# Reshaping a nanobody against a Deinococcus SCP domain

The surface this nanobody covers combines a strand with neighboring helices and loops, mixing hydrophobic side chains with acidic ones. It belongs to an SCP domain-containing protein from Deinococcus puniceus.

Target sequence: MPALPPVPAAAPSRAESELLALVNEFRTSGTLYGDASLRVGTCAAAFSPRPPLGSAAPLAAAAQSHANYLGFNPYSGHSEVGGRPYFTGIGPAERLQVAHLPNAFAGLWPHLAAWGETAAYGYPTARSVLAAWLASPLHCAVLMNPEMTHVGVAYMDSSAAINHHVWVQVFAAYH

Starting nanobody: QVQLQESGGGLVQPGGSLRLSCAASGTTIRRRPFGWYRQAPGKERELVASINRALTIQYAESVEGRFTISRDNVKNTLYLQMNSLKPEDTAMYYCRDEFPLSWGQGTQVTVSS

This is the structural model for those sequences.
């Protein structure tokens, strides 16, 4: 079964707007709601400010498509299995290529130099999912990477889903 | 054009280790995004590990802690070190140049007693 096109990016929900704001607070200040304690024992313990990330519609679309997949299928982290509902690509690279196919975004694709993805479920708040990602060395490294320029985020929860409180962030370095 | 040749697969007992190699020609792996994927019989391909220019490394949850992706820029070769192998790791393993999404030919890993 062919991959479905990615869901077009919509305006961020309240949860997604909070996550975007907290990611940029942590990158620039090393705090979440002014609390610096989450740096301790993480990749950010020796904190240096990072530039804030911009939003990019194709990243948000890739994040939303993957969040929908993770909500309605057995949890698979960064992978998707073809032939299942909401499939958009096996891994982040394929999903990003698909997300840049629309003419409005095709000009960005040649400039995409690097990416990273974070995913989780079962965290009811943006702060709680960020705390979990900061505690994970590889996720912390993606979040704090100084080469990243943009991010797209998604939060998905539905009474019909298998997995609840699904969060996905897709980071990219556009040069 | 771009050619990717995987090697290092084989038959191994549960708990064993293998190191897969992916030799690249027509492209350089230095600072470029690459990934390892696998396809078990009767299943779809799935992402196993990726590494990209930003030195971001990501793993499938099922292999994290057991598998390590790395590269040798001098040899222009991508590696996947697989430890503590389980029967469910049995699959054809593919490397892929993630940009512009070029596949290798694959190498078989079989974990069986």
């Amino acid at each position: 079964m062919p991959a479905l096109p990615p869901v077009p990016a919509a305006a961020p929900s309240r949860a997604e707007s909070e996550l975007l704001a907290l990611v940029n607070e942590f990158r620039t200040s090393g705090t979440l709601y002014g609390d610096a304690s989450l740096r301790v024992g993480t990749c950010a313990a020796a904190f240096s400010p990072r530039p804030p990330l911009g939003s990019a519609a194709p990243l948000a679309a890739a994040a939303q498509s993957h969040a929908n997949y993770l909500g309605f299928n057995p949890y698979s982290g960064h992978s998707e299995v073809g032939g299942r509902p909401y499939f958009t690509g096996i891994g982040p690279a394929e999903r990003l290529q698909v997300a840049h196919l629309p003419n409005a975004f095709a000009g960005l694709w040649p400039h995409l130099a690097a990416w990273g993805e974070t995913a989780a479920y079962g965290y009811p708040t943006a702060r709680s999912v960020l705390a979990a990602w900061l505690a994970s060395p590889l996720h912390c490294a993606v979040l704090m990477n100084p080469e990243m320029t943009h991010v797209g985020v998604a939060y998905m929860d539905s009474s019909a889903a298998i997995n609840h409180h699904v969060w996905v962030q897709v980071f990219a370095a556009y040069h | 054009q771009v050619q990717l040749q995987e090697s290092g697969g084989g038959l191994v007992q549960p708990g064993g280790s293998l190191r897969l190699s992916c030799a690249a020609s027509g492209t350089t792996i230095r600072r470029r995004p690459f990934g390892w994927y696998r396809q078990a019989p009767g299943k779809e391909r799935e992402l196993v590990a990726s590494i990209n220019r930003a030195l971001t490394i990501q793993y499938a949850e099922s292999v994290e802690g057991r598998f390590t992706i790395s590269r040798d820029n001098v040899k222009n070769t991508l590696y996947l070190q697989m430890n503590s192998l389980k029967p469910e790791d049995t699959a054809m393993y593919y490397c892929r140049d993630e940009f512009p999404l070029s596949w290798g030919q694959g190498t078989q890993v079989t974990v069986s007693s």

All structures here are computed, so every binding effect is a prediction rather than a measurement. Numbering is sequential along each chain, and residues belong to the nanobody unless marked as the target's. Each mutant is compared with the parent, the best design so far.

## Mutant 1

Q: Is A to S at position 54, with Q to M at position 58, bad news for binding?

A: No, predicted binding rises, and both CDR2 replacements carry forward. S54 adds a hydrogen bond to target E147. M58 gives up glutamine's hydrogen bonds to target H78 and E117 but packs more widely, reaching target P92. Either change could explain the gain.

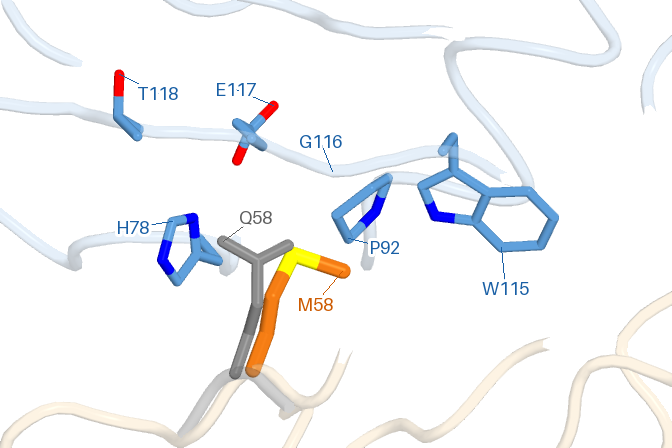
Q to M at position 58, old side chain gray and new orange, with target residues including H78, P92 and E117 in blue. Dashes in these pictures mark polar contacts in a single prediction; the description keeps to bonds found in a majority of the models.

## Mutant 2

Q: How does L to H at position 55, with T to R at position 56, rank against the parent?

A: Far below it in predicted binding. Both original residues only graze the target, around its N145. Arginine may be too bulky here, but the mutant has no reliable modeled placement to inspect.

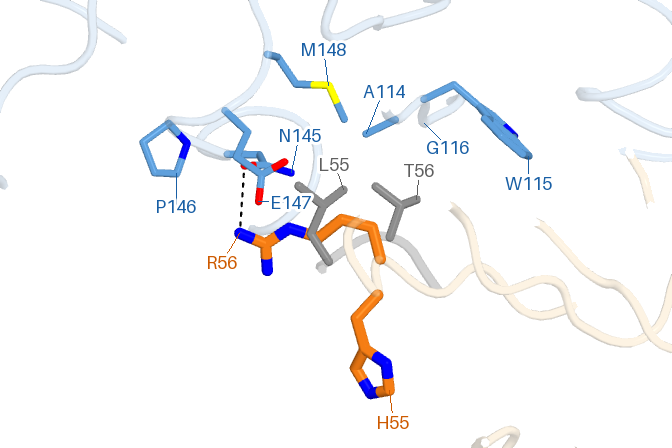
L to H at position 55 and T to R at position 56, near target N145 and M148.

## Mutant 3

Q: What's the binding outcome of R to K at position 53 with Y to G at position 59?

A: No meaningful predicted shift, so the parent stays. Position 53 trades target A114 for target E147, while position 59 swaps packing against target L138 for a backbone hydrogen bond with target H78. Gains and losses, here and nearby, seem to cancel.

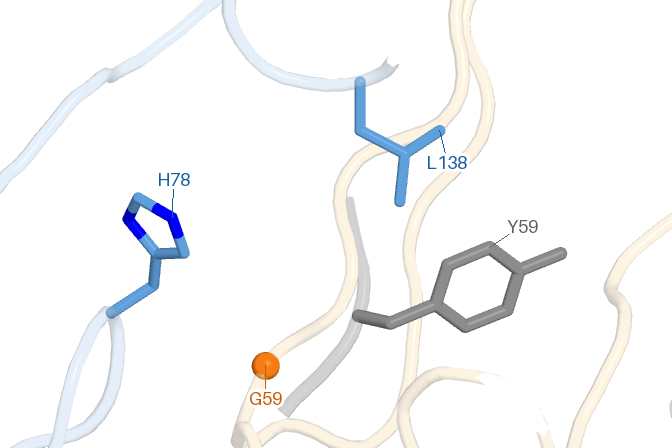
Y to G at position 59, with target H78 and L138.

## Mutant 4

Q: Does M to F at position 58 spell trouble for binding?

A: Yes, predicted binding suffers badly, and no dependable complex emerges. Flexible methionine fits among target H78, P92, G116 and E117, where a rigid ring probably cannot.

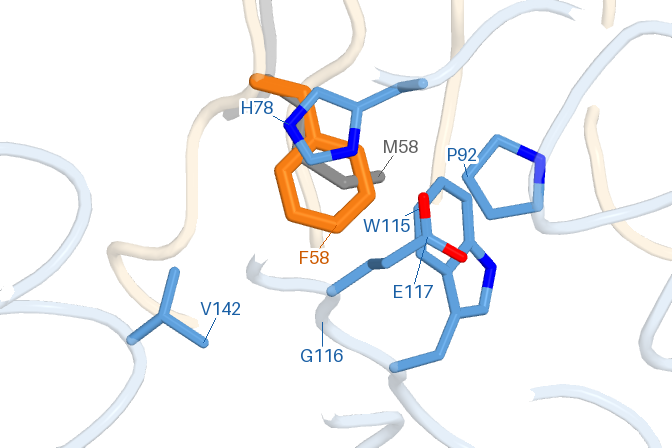
M to F at position 58, among target H78, P92 and E117.

## Mutant 5

Q: Where does M to F at position 58, with R to Y at position 96, rank?

A: Far below the parent in predicted binding, with its placement uncertain. Phenylalanine is already costly alone, and tyrosine also removes the charge behind CDR3's salt bridge to target E94.

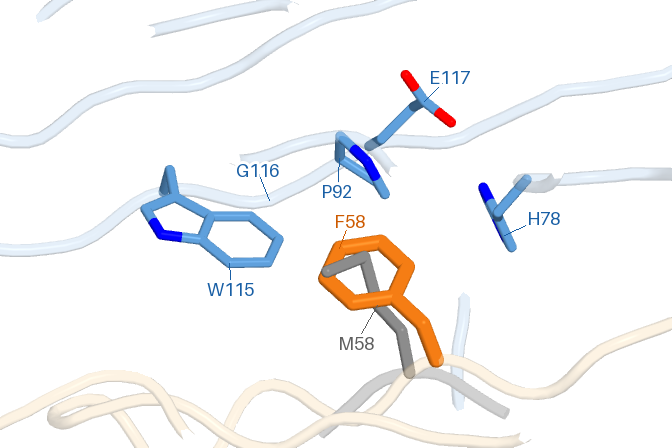
M to F at position 58, beside target H78, P92 and W115.

## Mutant 6

Q: What comes of S to G at position 54 with M to Y at position 58?

A: A large predicted reduction, leaving the binding geometry unresolved. Glycine lacks the hydroxyl that bonds to target E147, and tyrosine plausibly crowds methionine's site.

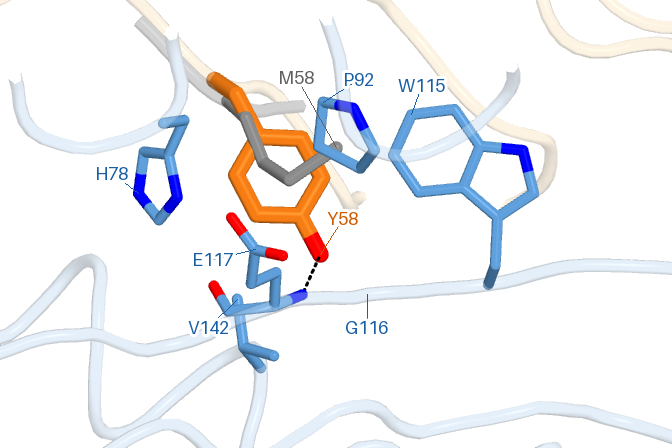
M to Y at position 58, among target H78, P92 and G116.

## Mutant 7

Q: Is S to A at position 54, with R to M at position 96, bad news?

A: Yes, predicted binding falls steeply, with no trustworthy placement. These nonpolar side chains cannot keep the hydrogen bond to target E147 or the salt bridge to target E94, and either loss may matter.

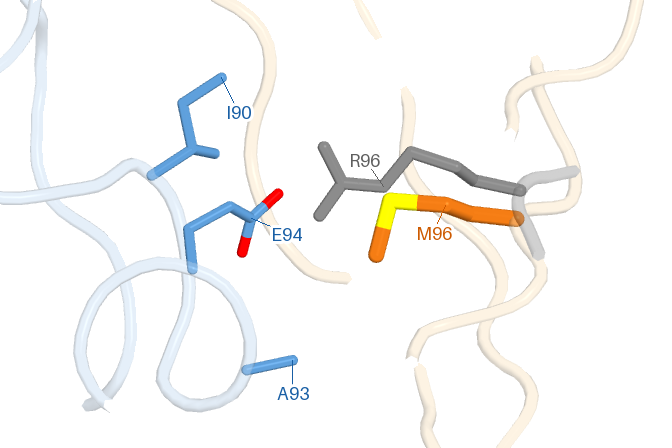
R to M at position 96, near target I90, A93 and E94.

## Mutant 8

Q: How does L to M at position 55 rank against the parent?

A: Level in predicted binding, so leucine stays. Leucine only brushes target N145 and methionine makes no lasting contact, suggesting that neither contributes much.

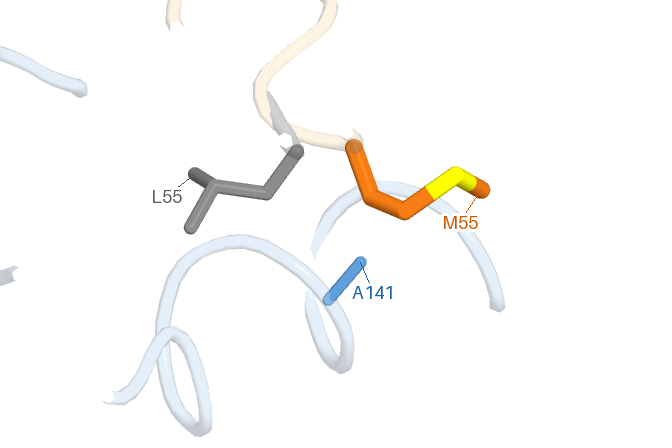
L to M at position 55 near target A141, with the parent overlaid on the mutant's pose.

## Mutant 9

Q: What's the binding outcome of F to M at position 99?

A: A large predicted improvement, making this the parent. In CDR3, phenylalanine touches target W109 and W115; methionine keeps both and adds target L112. Its flexible chain probably follows this hydrophobic patch more closely.

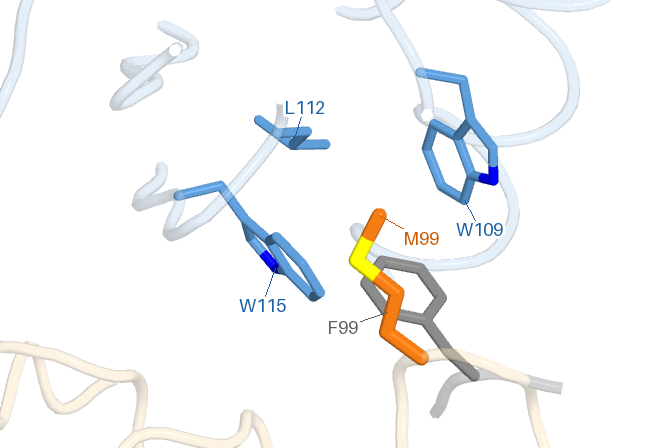
F to M at position 99, against target W109, L112 and W115.

## Mutant 10

Q: Does I to F at position 57, with Y to H at position 59, hurt binding?

A: Yes, predicted binding drops sharply. F57 gains contact with target V142, while position 59 moves from target L138 to target H78. Neighboring N52, T56 and M58 lose contacts, so a disturbed CDR2 fit may outweigh the gains.

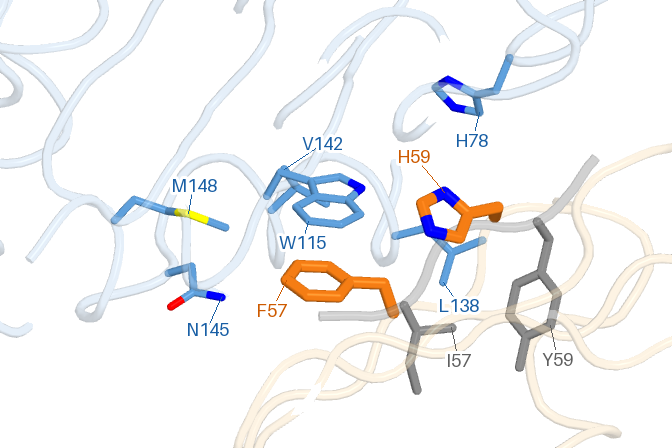
I to F at position 57 and Y to H at position 59, with target H78, L138 and V142.

## Mutant 11

Q: Where does N to S at position 52, with M to I at position 99, rank?

A: Far below the parent in predicted binding. Serine loses asparagine's packing on target W115 and its hydrogen bond to that residue's backbone. Branched isoleucine misses target L112. Their separate costs are unclear.

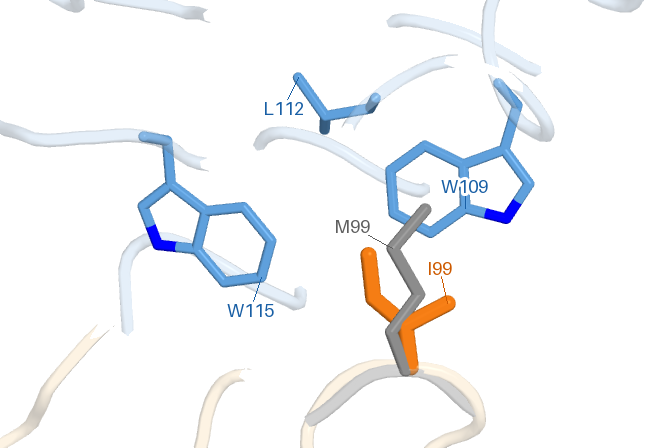
M to I at position 99, with target W109, L112 and W115.

## Mutant 12

Q: What does R to K at position 96 do to binding?

A: It reduces predicted binding. Both residues form a salt bridge with target E94, so the contacts leave this unexplained. Arginine's broader charged group may pair better.

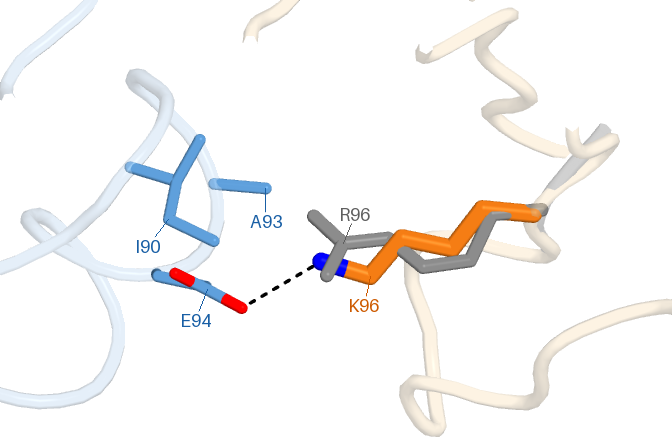
R to K at position 96, beside target I90, A93 and E94.

## Mutant 13

Q: Is S to T at position 54, with R to T at position 96, bad news?

A: Yes, predicted binding suffers greatly. T54 reaches target N145 and E147, whereas this parent's S54 has no stable contact. However, the salt bridge to target E94 disappears, as does N52's packing against target W115, and these losses probably dominate.

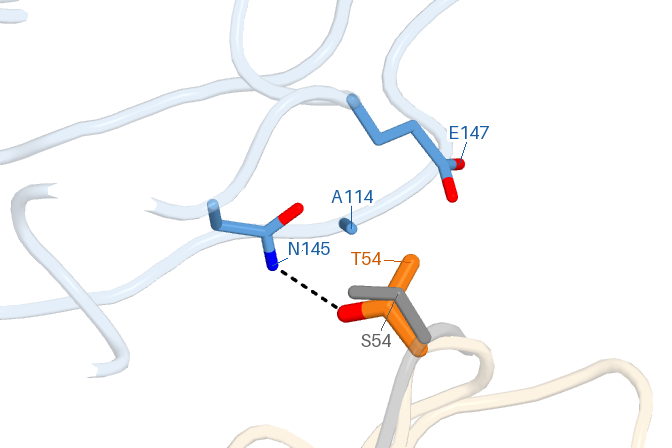
S to T at position 54, near target A114, N145 and E147.

## Mutant 14

Q: How does M to W at position 99 compare with the parent?

A: It ranks lower in predicted binding. Tryptophan keeps target W109 and reaches target Q97 but loses target L112 and W115, suggesting that its broad ring fits the patch less well.

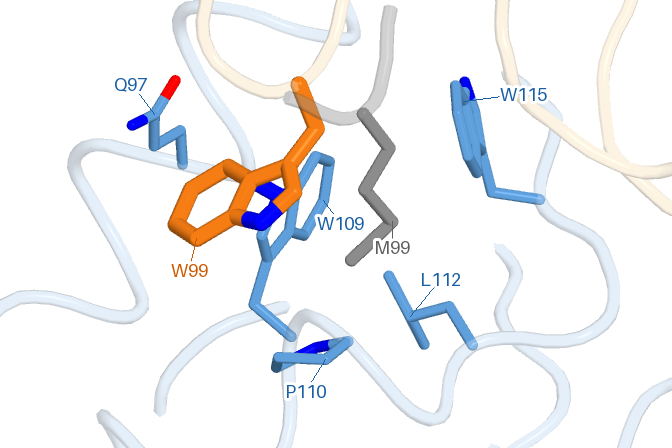
M to W at position 99, with target Q97, W109, L112 and W115.

## Mutant 15

Q: What's the outcome of T to R at position 56 with L to E at position 101?

A: A large reduction in predicted binding, without a convincing bound arrangement. In the parent, T56 hydrogen-bonds to target N145 and L101 rests against target E94. Arginine may crowd the former site, and glutamate may be repelled at the latter.

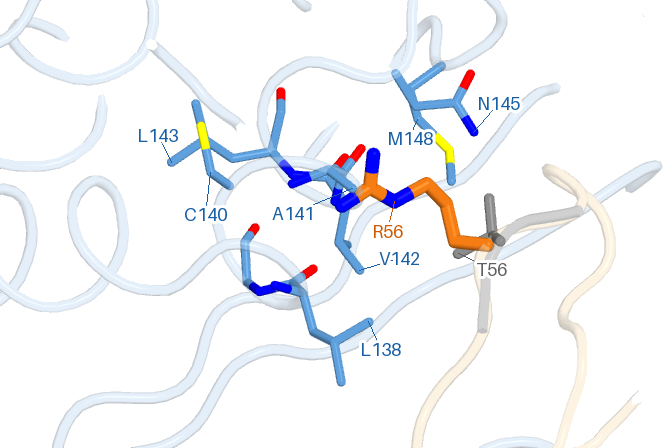
T to R at position 56 near target V142, N145 and M148, with the mutant overlaid on the parent's pose.

## Mutant 16

Q: Does N to S at position 52, with P to T at position 100, spell trouble?

A: No, predicted binding rises, and both replacements carry forward. S52 lies against target A114 and W115 without asparagine's hydrogen bond. Neither residue at position 100 holds a contact. R53 gains hydrogen bonds to the backbone of target L112 and A113, and S54 to target E147, while E98 and M99 lose packing. Removing proline may let the loops resettle, but neither replacement is tested alone.

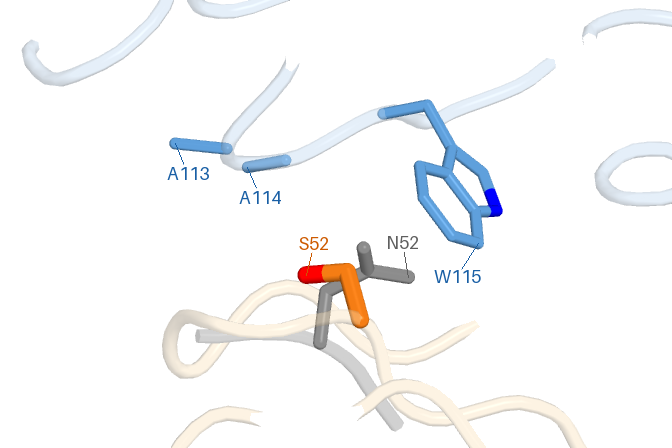
N to S at position 52, beside target A113, A114 and W115.

## Mutant 17

Q: Where does S to I at position 52, with R to N at position 96, rank?

A: Far below the parent in predicted binding, with no reliable placement. Isoleucine may crowd target A114 and W115, and neutral asparagine cannot preserve the salt bridge to target E94.

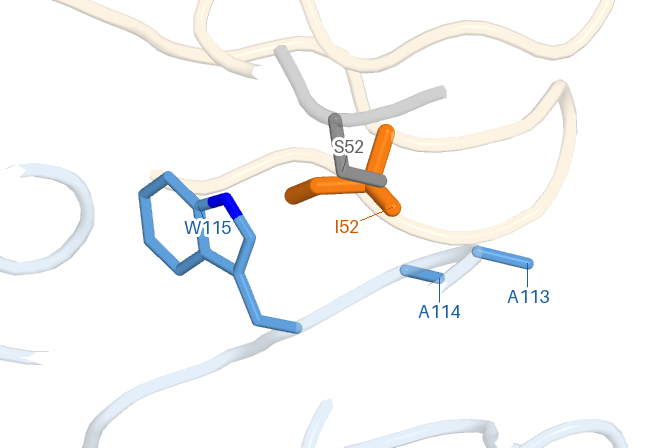
S to I at position 52, beside target A113, A114 and W115.

## What this target wants

Mutant 16 is the best overall, with far better predicted binding than the start. It carries the replacements S52, S54, M58, M99 and T100.

Final nanobody: QVQLQESGGGLVQPGGSLRLSCAASGTTIRRRPFGWYRQAPGKERELVASISRSLTIMYAESVEGRFTISRDNVKNTLYLQMNSLKPEDTAMYYCRDEMTLSWGQGTQVTVSS

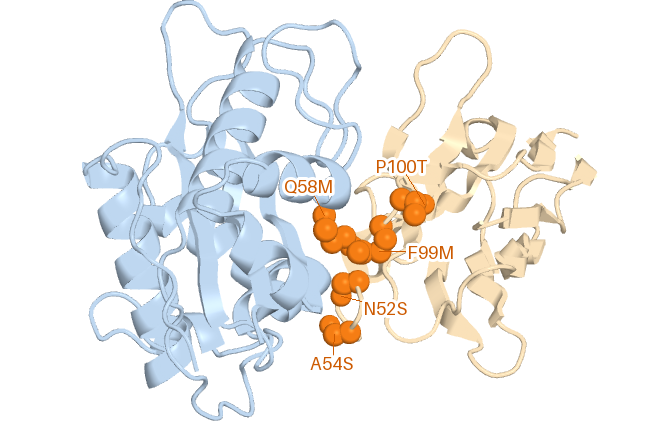
The final complex, target pale blue and nanobody pale orange, with side chains that differ from the start as orange spheres.

The predictions favor arginine at position 96, facing target E94, and flexible methionine at position 58, beside target H78 and P92. Methionine also beats aromatic residues at position 99, although its contacts fade in the final model.

In CDR2, the favored design uses small polar side chains: S52 against the target strand, S54 bonding to target E147 and T56 to target N145. Untested contacts persist too, including P33 on target W115, and framework Y37 and W103 on target I90.

The predictions argue against rings at position 58 and against replacing R96, even with lysine. Arginine at position 56 also looks unfavorable, though that evidence comes only from paired replacements.